# Design review: a minibinder against a Chloroflexota antibiotic biosynthesis monooxygenase

The binder covered a largely hydrophobic β-sheet face of this Chloroflexota antibiotic biosynthesis monooxygenase, along with the sheet's edge and a neighbouring helix. Its first helix and the following loop lay across the face, its second strand paired with the target's C-terminal strand, and its second helix met the target's helix.

Target sequence: MNICVVSTFEGDVEEFMSMVAEFDEEINEAASAIEFGVVNTNKEGLSKIITIANITNEERFQEIMSSPKMVAWDKAHNNKDDIYSIEKIG

Starting binder: QPLPDGQVSNRELTAFIEANGMEEDIPLPDGEDAPSPTWTFTDSQGREFLVRRLNPAQFRRRLRERRQ

Modelled complex:
Amino acid sequence: MNICVVSTFEGDVEEFMSMVAEFDEEINEAASAIEFGVVNTNKEGLSKIITIANITNEERFQEIMSSPKMVAWDKAHNNKDDIYSIEKIG
Amino acid sequence: QPLPDGQVSNRELTAFIEANGMEEDIPLPDGEDAPSPTWTFTDSQGREFLVRRLNPAQFRRRLRERRQ
């Protein structure tokens, strides 16, 4: 796993996972592994999801993140993504 | 069951992010040379990971620096 994306958005987890499912084929071209975790925000209507992935094609991943459908979903849900790199020490 | 060496646990990293509040009200400065907030995450197996927050320009630079 080399990339973590923290998504904070207006909506529920099912809406996020439904959107991700529309990109399954594209995601499989960009990543060899992907996992999701839910972070409790303690605010109704606000969700936070952590996506951890092993990105094998970073260009393809960036194309997914900037695609018109993804951008429209992000705007509709006021989604904010924070991107982290992950590297094992030692 | 223990994870393979170098693999991070999603459950443990999720808990780390939640406990530390790593992102909420701090916008990153722009540009490839801007400071990158960095943390050391230690999992329950004692494995250490460097976690670095990237702005969009820094993410794109990482892509360009990748060798063919």
């Amino acid at each position: 796993m080399n990339i973590c994306v923290v998504s904070t958005f207006e909506g529920d987890v099912e809406e996020f996972m439904s959107m991700v499912a529309e990109f399954d084929e594209e995601i499989n071209e960009a990543a060899s592994a992907i996992e999701f975790g839910v972070v409790n925000t303690n605010k109704e209507g606000l969700s936070k999801i952590i996506t951890i992935a092993n990105i094998t094609n970073e260009e393809r991943f960036q194309e997914i993140m900037s695609s018109p459908k993804m951008v429209a979903w992000d705007k509709a849900h006021n989604n904010k993504d924070d991107i982290y790199s992950i590297e094992k020490i030692g | 069951q223990p994870l393979p060496d170098g693999q991070v646990s999603n459950r443990e990293l999720t808990a780390f992010i939640e406990a530390n509040g790593m992102e909420e009200d701090i916008p990153l400065p722009d540009g490839e040379d801007a400071p990158s907030p960095t943390w050391t995450f230690t999992d329950s197996q004692g494995r250490e990971f460097l976690v670095r927050r990237l702005n969009p320009a820094q993410f794109r630079r990482r892509l360009r620096e990748r060798r063919q």

All structures and outcomes here came from computation, with no affinity measured. Each step was compared with the template, meaning the best design up to that point.

## 1. N10I + E23L

With N10I + E23L, the design was expected to be a stronger binder, and it became the template. The binder's Asn10 had touched target Glu35 and Ile52 and hydrogen-bonded to the Glu35 backbone. Isoleucine gave up that bond but also reached target Phe36, Gly37 and Ile50. In the binder's loop, Leu23 traded a salt bridge to target Lys48 for packing against target Val6 and Tyr84. Both substitutions plausibly suited the hydrophobic face, though neither was tested alone.

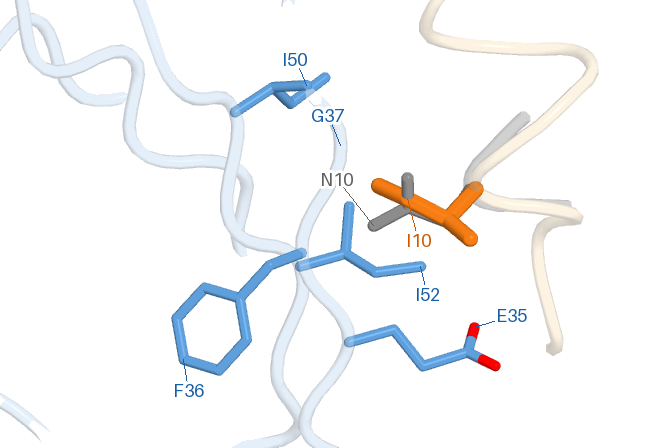
N10I beside target Glu35, Phe36, Gly37, Ile50 and Ile52, with the old side chain gray, the new one orange and the target's residues blue. Each close-up shows one of several predicted models, with close polar atoms joined by dashes; a bond that most other predictions lack is treated as absent in the text.

## 2. I10S + R53V

A far weaker binder was expected from I10S + R53V. The variant could not be placed reliably on the target, so its contacts were unknown. Serine presumably covered less of the sheet than the binder's Ile10, and valine could not keep the salt bridge from binder Arg53 to target Asp82.

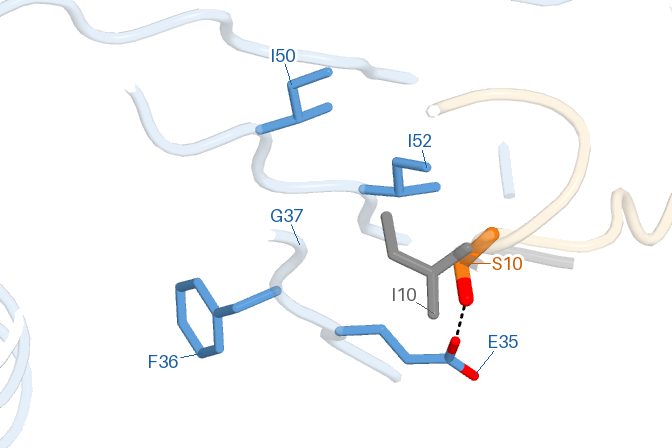
I10S with target Glu35, Phe36, Gly37, Ile50 and Ile52.

## 3. E18S + R67P

E18S + R67P was expected to weaken binding. In the binder's first helix, Glu18 had rested against target Val39 and hydrogen-bonded to the backbone of target Asn40, whereas serine only grazed Val39. Proline removed binder Arg67's salt bridge to target Glu59 and may have frayed the second helix. Either loss could have mattered.

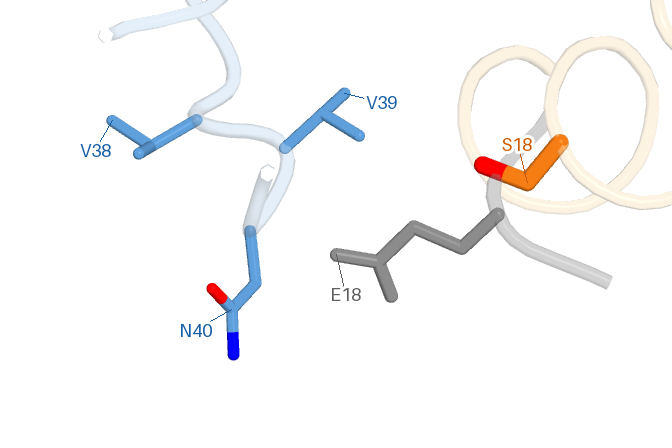
E18S near target Val38, Val39 and Asn40.

## 4. L23F

L23F left predicted binding about the same and was not kept. The ring retained the loop's contact with target Tyr84 but lost target Val6, suggesting that this site accepted another hydrophobic shape without rewarding extra size.

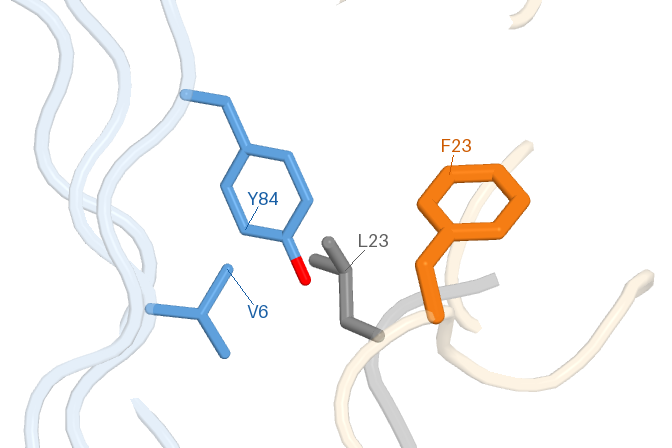
L23F with target Val6 and Tyr84.

## 5. F49D

The F49D variant was expected to be a much weaker binder. On the binder's pairing strand, Phe49 had lain over target Ile86, Glu87 and Lys88. Aspartate still touched Ile86 and formed a salt bridge with Lys88, but an ion pair apparently could not replace the ring's broad nonpolar surface.

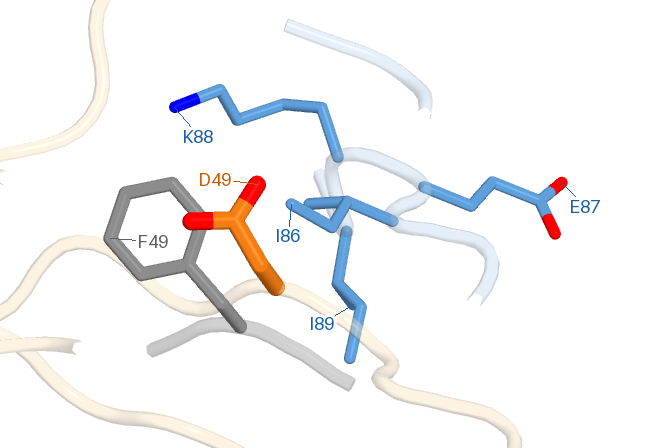
F49D beside target Ile86, Glu87, Lys88 and Ile89.

## 6. I10R + R53V

Predicted binding fell sharply with I10R + R53V. The binder's Arg10 hydrogen-bonded to the backbone of target Phe36 but lost target Ile50, while its Val53 kept target Tyr84 without the bridge to target Asp82. Charge on the hydrophobic face was a plausible cost, but R53V, shared with step 2, could have contributed to both results.

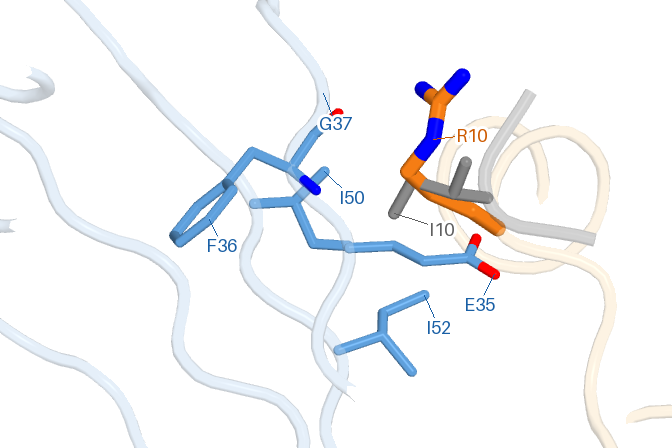
I10R with target Glu35, Phe36, Gly37, Ile50 and Ile52.

## 7. V51W

V51W was expected to give a weaker binder. From the pairing strand, valine had touched target Tyr84, and tryptophan added target Cys4 and Ile86. The extra contacts did not explain the decline, although the bulky ring may have crowded the paired strands.

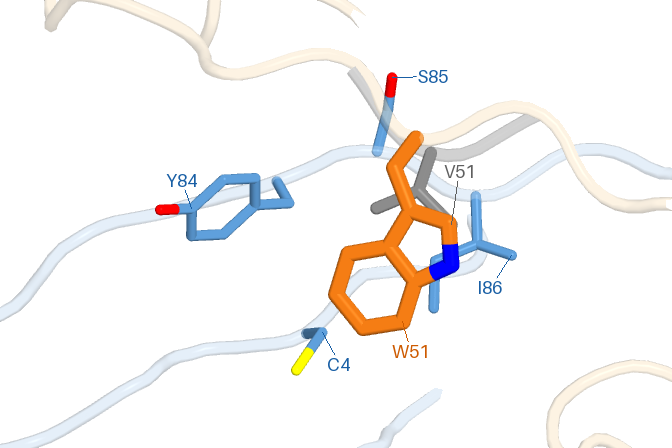
V51W near target Cys4, Tyr84, Ser85 and Ile86.

## 8. T14Y

Weaker binding was also expected for T14Y. Tyrosine kept threonine's contacts with target Val39 and Ile50 and reached target Lys48. However, binder Ile10 lost target Gly37, and binder Leu13 and Ile17 lost target Ile50, as though the ring had propped the first helix away from the sheet.

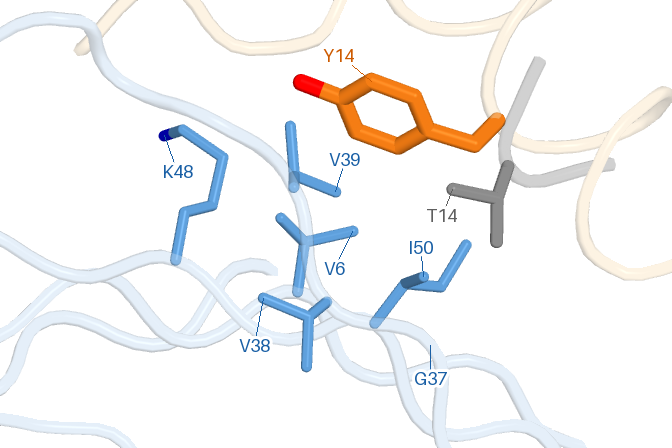
T14Y among target residues including Val39, Lys48 and Ile50.

## 9. I17M

I17M was expected to make a far stronger binder and was carried into the template. This first-helix side chain switched from target Val39 and Ile50 to target Cys4 and Tyr84. Nearby, binder Met22 gained packing and a backbone hydrogen bond with Tyr84, and binder Leu23 picked up Val39. Flexible, unbranched methionine probably reached a part of the sheet that isoleucine could not, letting the loop settle beside it.

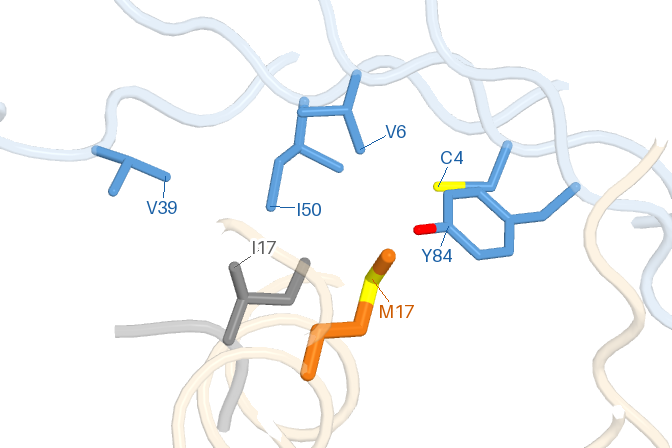
I17M with target Cys4, Val6, Val39, Ile50 and Tyr84.

## 10. E48R + R53A

Against the new template, E48R + R53A was expected to be a weaker binder. The binder's Arg48 preserved backbone pairing and packing with target Ile89. Its Ala53 still touched target Tyr84 but could not bridge to target Asp82, making that the likelier, though unproven, cause.

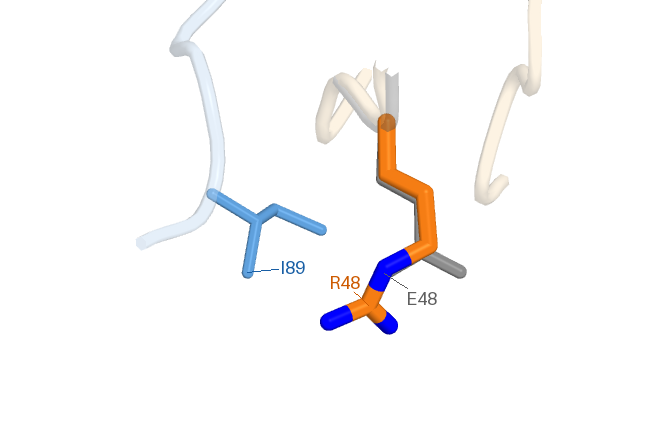
E48R beside target Ile89.

## 11. R66K

R66K made no appreciable difference to expected binding and was set aside. Like arginine, lysine reached from the second helix to form a salt bridge with target Glu58, so either positive side chain seemed adequate.

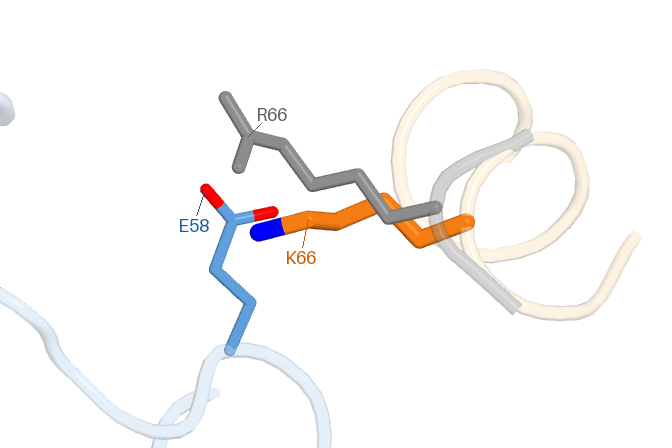
R66K beside target Glu58.

## 12. M17L + E48A

The expectation for M17L + E48A was a weaker binder. The binder's Leu17 touched target Ile50 instead of Cys4 and Tyr84, much as isoleucine had, while its Ala48 stayed paired with target Ile89. This pointed to the loss of methionine's reach, although the two effects were not separated.

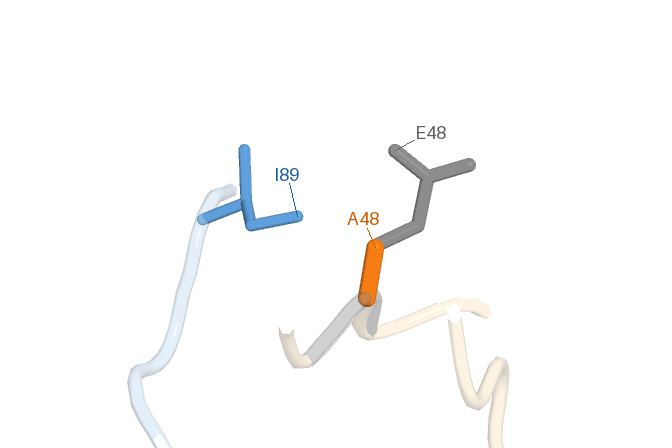
E48A beside target Ile89.

## 13. V8M

V8M was expected to bind about as well as the template, which stayed in place. In the binder's N-terminal loop, methionine kept valine's contacts with target Met1 and Ile52 and added target Ile86, to no evident benefit.

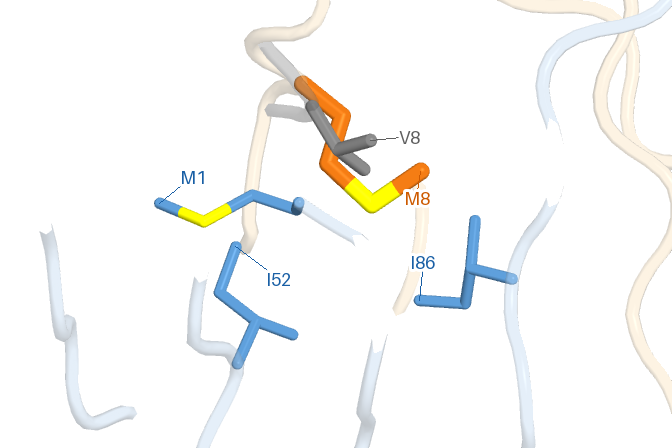
V8M with target Met1, Ile52 and Ile86.

## 14. F49D + F59D

F49D + F59D yielded what was expected to be a far weaker binder. The binder shifted, and neither aspartate held a lasting contact. Gone were its Phe49 packing along the target's edge strand and its Phe59 packing against target Phe61 and Gln62. Since F49D alone had been very costly on an earlier template, the share due to F59D remained unclear.

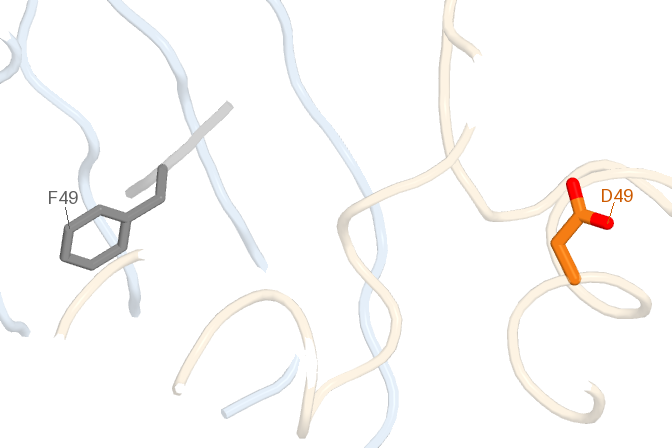
F49D with the old binder laid onto the new pose and no target residue close enough to draw.

## 15. L63K

Expected binding was essentially unchanged by L63K, so leucine stayed. On the second helix, lysine kept target Gln62 and exchanged target Glu58 for Glu59, while binder Arg66 lost its bridge to Glu58. These acidic surroundings probably made a positive side chain tolerable.

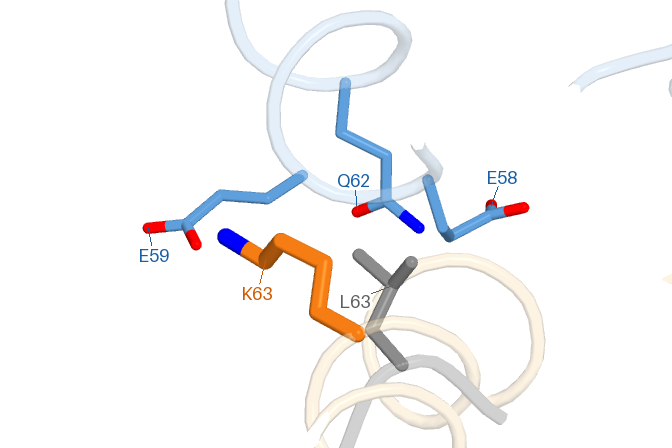
L63K near target Glu58, Glu59 and Gln62.

## 16. E48T

E48T was expected to be a comparable binder and was not adopted. Threonine maintained the backbone pairing with target Ile89 and extended it to target Gly90. The Ile89 pairing had survived every side chain tried here, as suited a main-chain interaction.

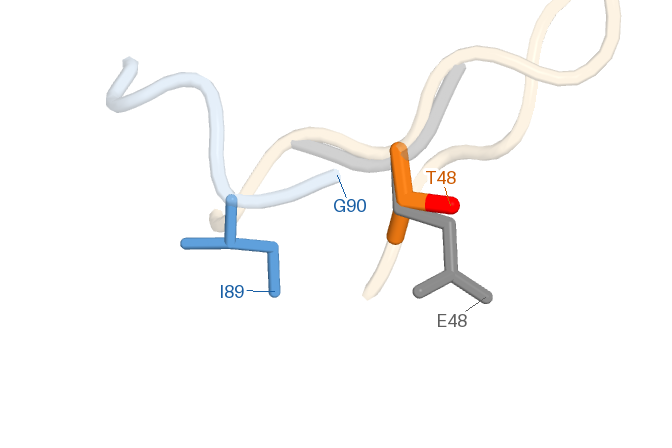
E48T beside target Ile89 and Gly90.

## 17. T40I + R62W

Neither stronger nor weaker binding was expected from T40I + R62W, and the template stood. On the binder's first strand, Ile40 rested against target Ile89, which threonine had only brushed. Binder Trp62 exchanged a salt bridge to target Glu58 for contacts with target Asn2, Ile3 and Ser85. Gains and losses may have cancelled.

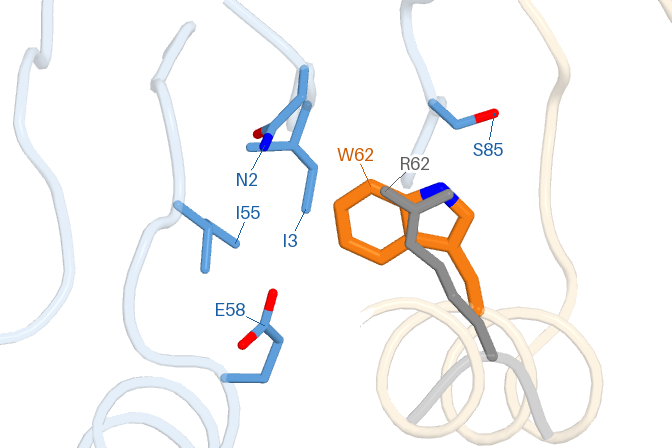
R62W with target Asn2, Ile3, Ile55, Glu58 and Ser85.

## 18. L23R + L63F

L23R + L63F was expected to be a much weaker binder. In the template, binder Leu23 had nestled against target Val6, Val39 and Ile50, with a backbone hydrogen bond to target Lys48. Arginine found no stable partner, and binder Met22 lost its hydrogen bond to target Tyr84. The binder's Phe63 kept target Glu58 but lost Gln62. Charge had plausibly dislodged the loop from its hydrophobic seat.

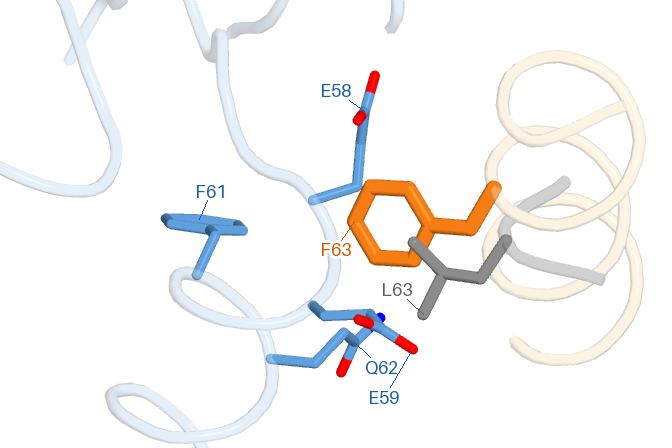
L63F near target Glu58, Glu59, Phe61 and Gln62.

## 19. Q7M + L63F

A weaker binder was expected with Q7M + L63F. In the binder's N-terminal loop, Met7 leaned on target Met1, which glutamine had scarcely reached. Binder Phe63 traded target Gln62 for Ile3, while binder Arg62 and Arg66 lost their packing against target Glu58, perhaps through crowding. The decline was smaller than in step 18, suggesting that L23R had added harm there.

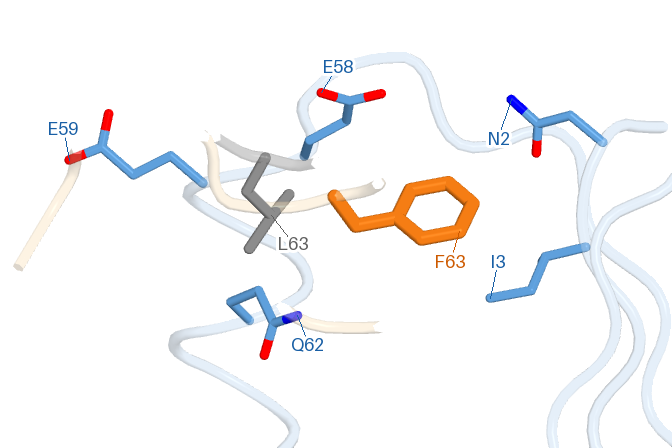
L63F with target Asn2, Ile3, Glu58, Glu59 and Gln62.

## The best design and what the predictions favored

The best variant was the template from step 9, carrying N10I + I17M + E23L. It was expected to be a far stronger binder than the start, and its interface was predicted with confidence.

Final binder: QPLPDGQVSIRELTAFMEANGMLEDIPLPDGEDAPSPTWTFTDSQGREFLVRRLNPAQFRRRLRERRQ

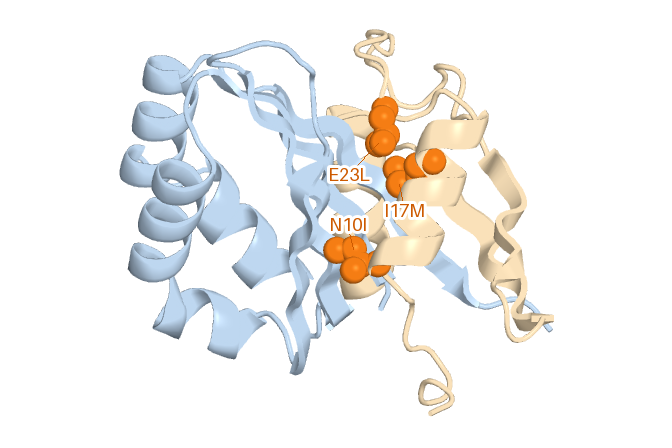
The final complex, with the target pale blue, the binder pale orange and side chains that differ from the start as orange spheres.

On the sheet face, the predictions favored well-fitted hydrophobic side chains: binder Ile10 over target Ile50 and Ile52, binder Met17 reaching target Cys4 and Tyr84, and binder Leu23 against target Val6, Val39 and Ile50. Methionine had the clearest individual support, and phenylalanine was tolerated at binder position 23.

Along the target's edge strand, they favored backbone pairing through binder positions 48, 50, 52 and 54, with an aromatic Phe49, a compact Val51 and probably Arg53 for its bridge to target Asp82. The binder's second helix set Phe59 against target Phe61 and basic residues against target Glu58 and Glu59, with some latitude at binder positions 62, 63 and 66.

The predictions disfavored aspartate at binder position 49 and large rings at positions 14 and 51, even where these added contacts. Paired substitutions also cautioned against serine or arginine at binder position 10, arginine at 23 and phenylalanine at 63.